Mutating a nanobody against a Spirosoma BON domain-containing protein

The target was a BON domain-containing protein from Spirosoma: MNSIPDEEQLKKNVEDRIREAILAIEPDAQVTVSVDMRTGKVVVEGADDDLVNRAIDSIPSSDSSDE

The starting binder was a nanobody, numbered here sequentially along its chain: QVQLVESGGGLVQAGGSLRLSCAVSGRDLSKYNSGWFRQAPGKEREFVATILRVDGSTLYADSVKGRFTISRDTAKNMVFLQMNSLKIEDTALYYCAVWGIRYSDDSPSIDDYDYWGQGTQVTVSS

All structures and outcomes below came from computation, and none was measured experimentally.

Computationally, the binder carrying S to V at position 30 and N to Y at position 33, both in CDR1, bound less well than the parent sequence. S30 had made a backbone hydrogen bond to target S61, while N33 only grazed target T39 and G40. The mutant could not be placed reliably, so neither mutation could be singled out.

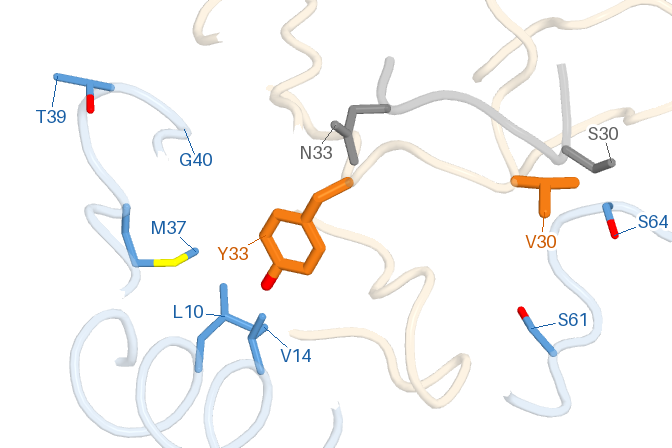
Positions 30 (S to V) and 33 (N to Y) near target S61, T39 and G40, with old side chains gray, new ones orange and target residues blue. Dashes in these pictures mark polar contacts in a single prediction; the text goes by what most predictions agree on, which may be fewer bonds.

The model indicated that L to N at position 52 (CDR2) with Y to H at position 103 (CDR3) weakened the interface. L52 had packed on target V14 and M37, and Y103 on target D49 and V52. No clear binding mode emerged, but a polar amide was plausibly a poor match for the greasy surface under position 52.

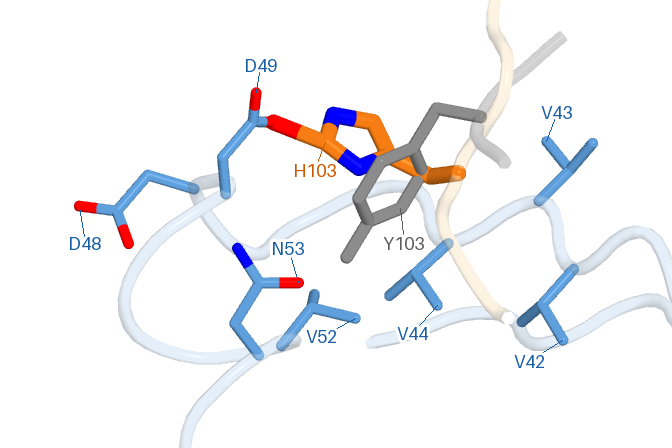
Y to H at position 103, near target D48, D49 and V52.

Given S to Q at position 30 and N to L at position 33, the model expected diminished binding. Both side chains grew, beside target S61 and T39 respectively. Crowding was possible, though the modelled complex was too uncertain to show it.

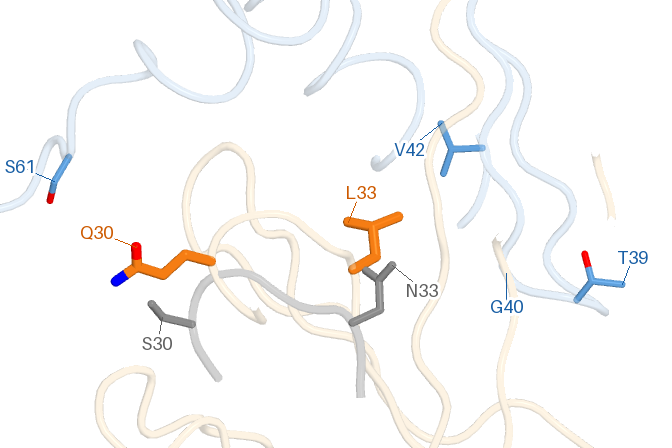
S to Q at position 30 and N to L at position 33, near target S61, T39 and G40.

For L to E at position 59 (CDR2) with I to L at position 101 (CDR3), predicted binding was lower. L59 had rested on target E7, M37 and R38, and I101 on target V42 and I56. The mutant's placement was unresolved. Glutamate may have been repelled by E7, or leucine's different branching may have fitted less well.

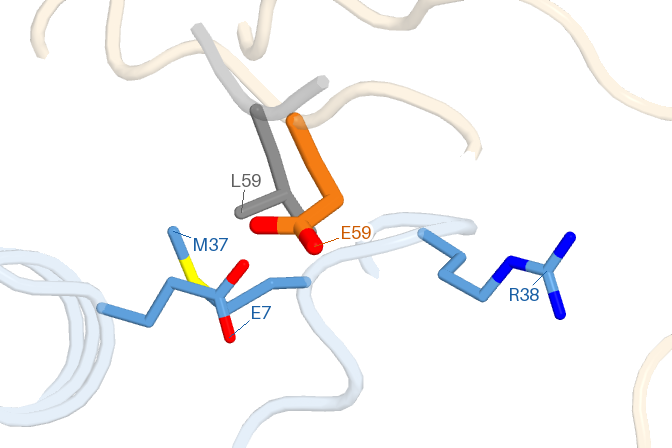
L to E at position 59, near target E7, M37 and R38.

Predicted affinity with S to L at position 30 and L to K at position 59 declined from the parent sequence, again without a dependable pose. Both charges had now fared poorly at 59, hinting that target M37 suited a nonpolar neighbour, although each had come with a second mutation.

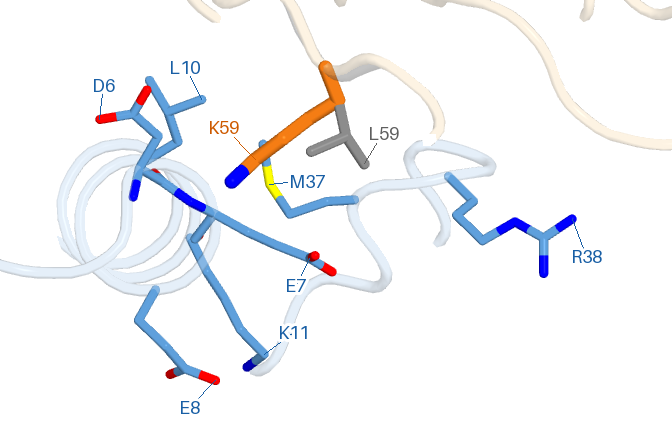
L to K at position 59, overlaid on the parent's pose near target E7, M37 and R38.

For L to F at position 52, the computed call was no real difference. The ring kept target V14 and exchanged M37 for V35 and G40. As the binder shifted, its W99 moved a hydrogen bond from the target backbone at T39 to G40, and its T50 lost one to target R38. Gains and losses apparently cancelled, and the parent sequence was kept.

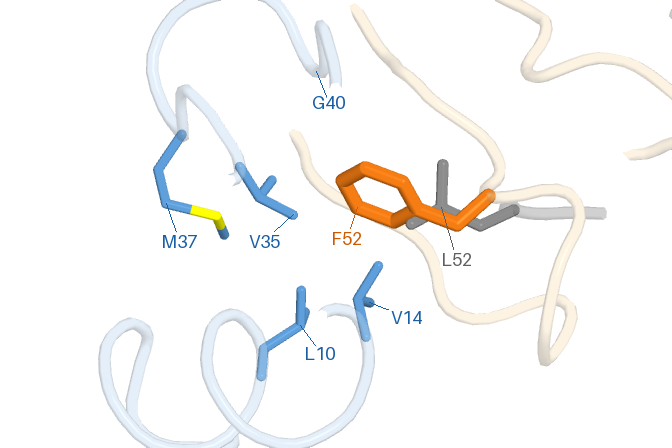
L to F at position 52, near target V14, V35, M37 and G40.

In the computation, the binder with W to L at position 99 and S to T at position 107, both in CDR3, bound comparably to the parent sequence. L99 still packed on target T39 but lacked tryptophan's hydrogen bond, and T107 had no lasting contact. In a shifted pose, binder R53 and D114 formed salt bridges with target D57 and K41, perhaps offsetting the contacts lost by binder R102 and Y103. Neither mutation was retained.

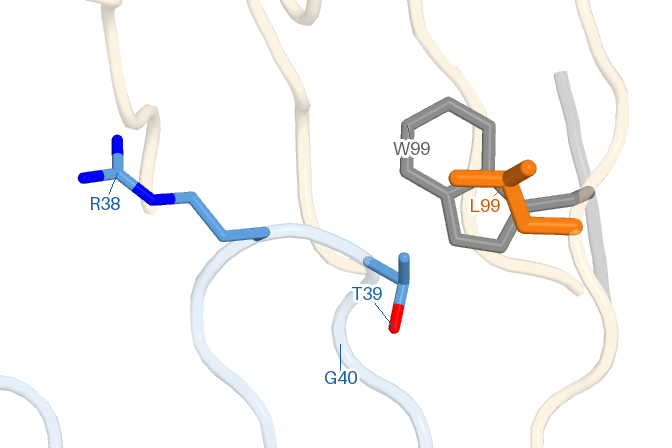
W to L at position 99, near target R38, T39 and G40.

According to the model, S to D at position 30 with L to F at position 52 strengthened the interface, and this mutant became the parent sequence. D30 both hydrogen-bonded to and packed on target S61. F52 sat among target L10, V14, V35, G40 and V42, a largely hydrophobic patch well suited to an aromatic ring. The pose shifted, binder W99 again bonded to target G40, and binder K31 gained a salt bridge with target D57. Since F52 alone had been neutral, D30 probably mattered, by itself or by helping to seat the ring.

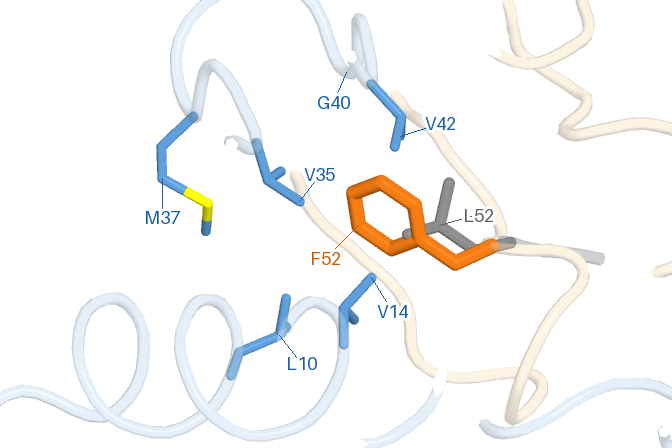
L to F at position 52, among target L10, V14, V35, G40 and V42.

With S to T at position 57 in CDR2, the model expected greatly diminished binding. S57 had packed against L10 on a target helix. The mutant had no trustworthy pose, but so large a cost for one methyl group suggested a tight spot or a loop intolerant of branching.

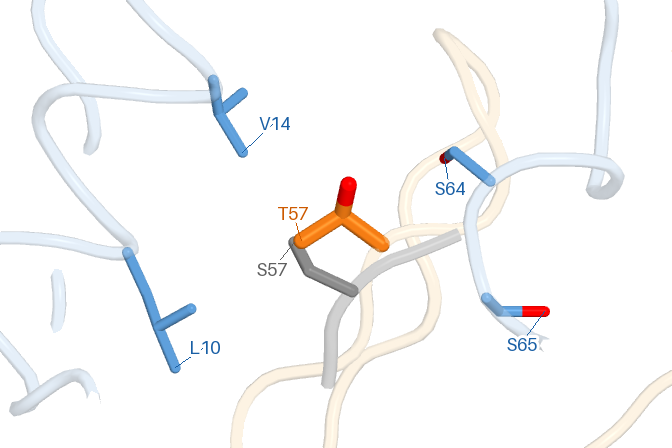
S to T at position 57, near target L10 and V14.

For V to Y at position 54 with S to M at position 57, predicted binding was much lower. Binder V54 had nestled among target V14, R17, I18 and I59. The model could not settle on a complex. Either larger side chain might have crowded the helix, consistent with the earlier result at 57.

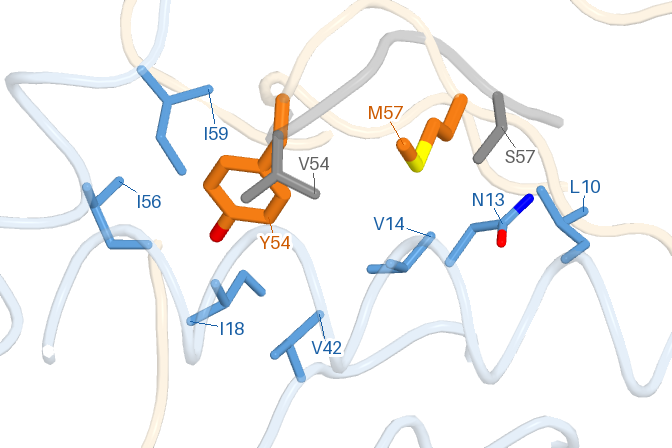
V to Y at position 54 and S to M at position 57, near target L10, V14, I18 and I59.

Predicted affinity with D to F at position 112 in CDR3 fell far below the parent sequence. D112 had paired with target K41 in the starting design but had no stable contact in this parent, and the mutant's position was uncertain. The contacts did not explain the drop; aspartate may have supported the loop's shape.

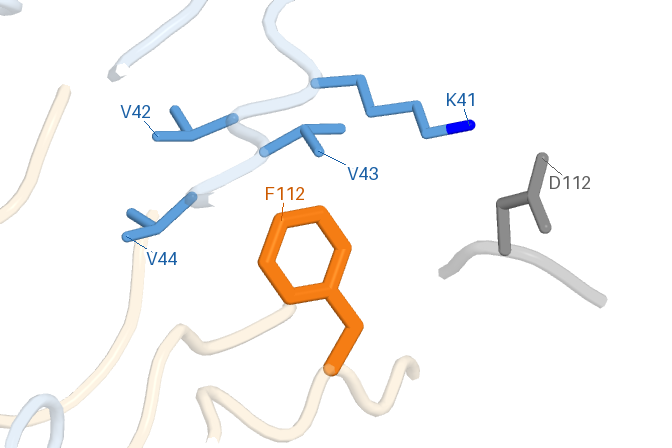
D to F at position 112, overlaid on the parent's pose near target K41 and V43.

For Y to T at position 103, the computed call was better, and the mutation was carried forward. Tyrosine had only packed on target D48 and D49. Threonine hydrogen-bonded to D49 and packed on D49 and V52. Its short side chain, with both a hydroxyl and a methyl, seemed to suit this mixed acidic and nonpolar site.

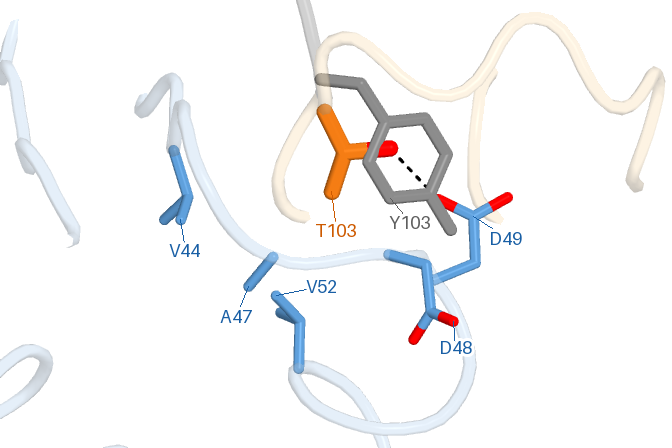
Y to T at position 103, near target D48, D49 and V52.

Computationally, the binder carrying K to R at position 31 (CDR1) and P to R at position 108 (CDR3) bound more favorably than the parent sequence and replaced it. R31 preserved the salt bridge with target D57. Position 108 had no persistent contact before or after, but binder I110 and D111 gained backbone hydrogen bonds to target K41. Removing proline may have let the loop settle, though neither mutation was tested alone.

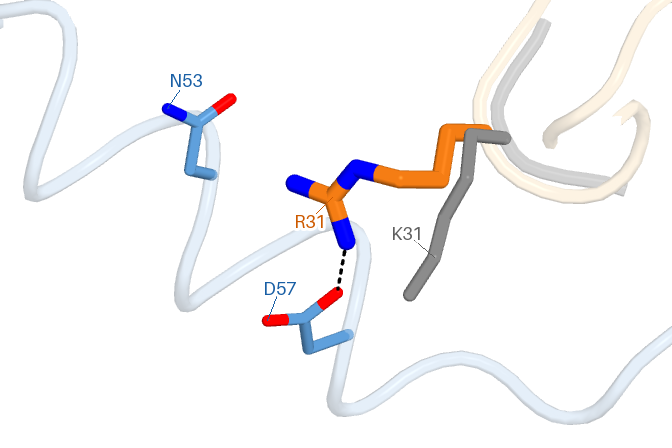
K to R at position 31, near target N53 and D57.

The model indicated that T to N at position 58 (CDR2) with W to Q at position 99 greatly weakened the interface. Position 58 only brushed target L10 in either form. W99 had packed on target G40 and bonded to its backbone, whereas Q99 packed on K41 and bonded to the backbone of V42. Binder R102 also lost its packing on target V43.

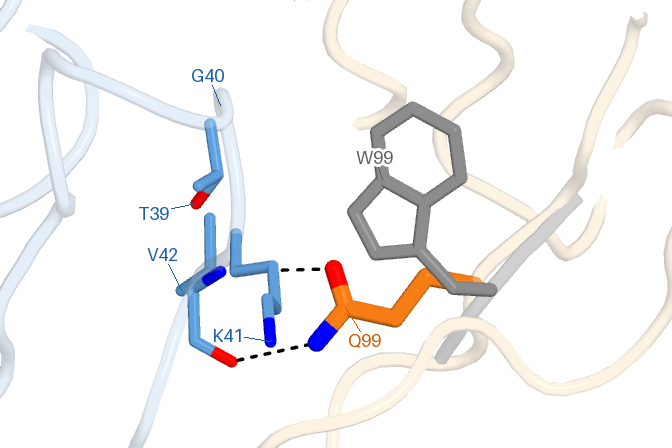
W to Q at position 99, near target G40, K41 and V42.

Given W to Q at position 99 and G to R at position 100, the model expected reduced binding. Q99 again left target G40 for K41 and V42, and R100 scarcely reached target N53. Binder T103 added a backbone bond to target D49, but binder R102 lost its backbone pairing with target V42, and binder D30 and I101 each lost some packing.

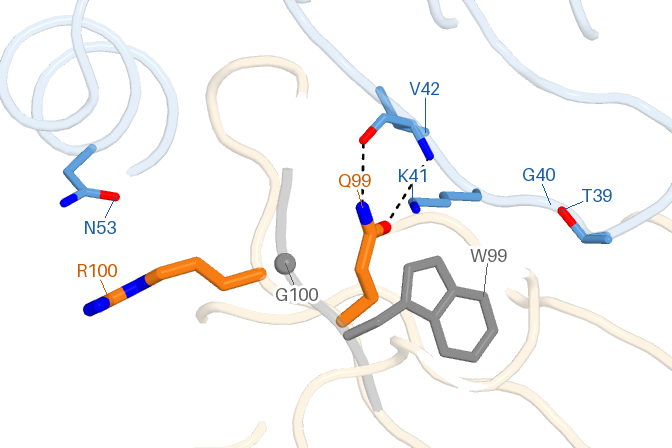
W to Q at position 99 and G to R at position 100, near target G40, K41, V42 and N53.

For W to Q at position 99 alone, predicted binding was far lower. Glutamine packed on target K41 but gave up both contacts with G40. This mutation was therefore enough for a large loss, which R100 may have softened earlier. Because leucine had been tolerated in an earlier double mutant, hydrophobic bulk may have mattered more than the hydrogen bond.

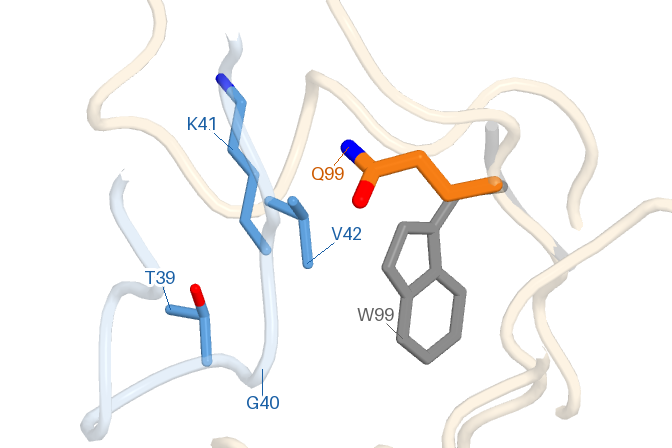
W to Q at position 99, near target T39, G40 and K41.

Predicted affinity with T to M at position 103 declined from the parent sequence. Methionine kept the packing on target D48, D49 and V52, and binder S104 gained contact with target E45, but the hydrogen bond to D49 was gone. Tyrosine had lacked it too, pointing to that bond as threonine's advantage.

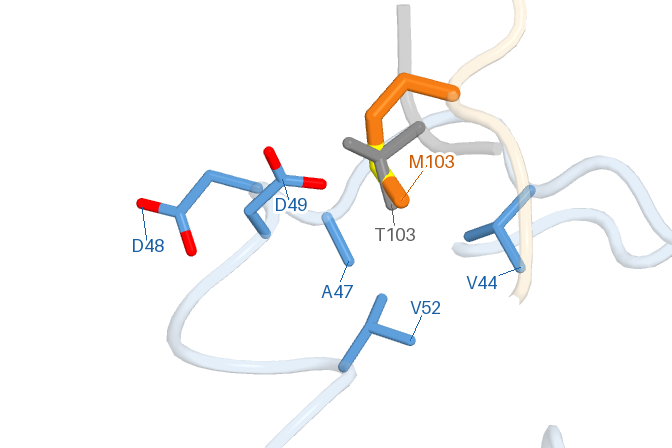
T to M at position 103, near target D48, D49 and V52.

The best design carried S to D at position 30, K to R at 31, L to F at 52, Y to T at 103 and P to R at 108. It had a confidently modelled interface and was predicted to bind far better than the starting nanobody.

Its sequence was: QVQLVESGGGLVQAGGSLRLSCAVSGRDLDRYNSGWFRQAPGKEREFVATIFRVDGSTLYADSVKGRFTISRDTAKNMVFLQMNSLKIEDTALYYCAVWGIRTSDDSRSIDDYDYWGQGTQVTVSS

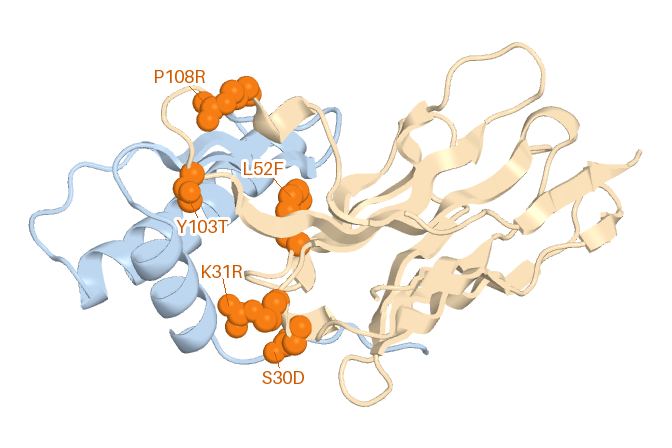
The final complex, with the target pale blue, the binder pale orange and the side chains that differ from the start as orange spheres.

Overall, the predictions favored a hydrophobic centre, with binder F52 (alongside D30) against target L10, V14, V35 and V42, and binder V54 and I101 against target I18 and its nonpolar neighbours. Along the target strand, they favored a large hydrophobic residue at binder 99 over G40, backbone pairing from binder R102 to V42 and V44, and backbone bonds from binder I110 and D111 to K41. At the edges, they favored aspartate at binder 30 for target S61, a positive charge at 31 for target D57, and a small hydroxyl residue at 103 for target D49. Arginine at 108 was favored only as tested, together with R31.

The predictions disfavored enlarging binder S57, glutamine at 99, methionine at 103 and phenylalanine at 112. Less certainly, since they appeared only in double mutants, they also disfavored asparagine at 52, bulkier residues at 33 or 54, valine, leucine or glutamine at 30, and charges at 59.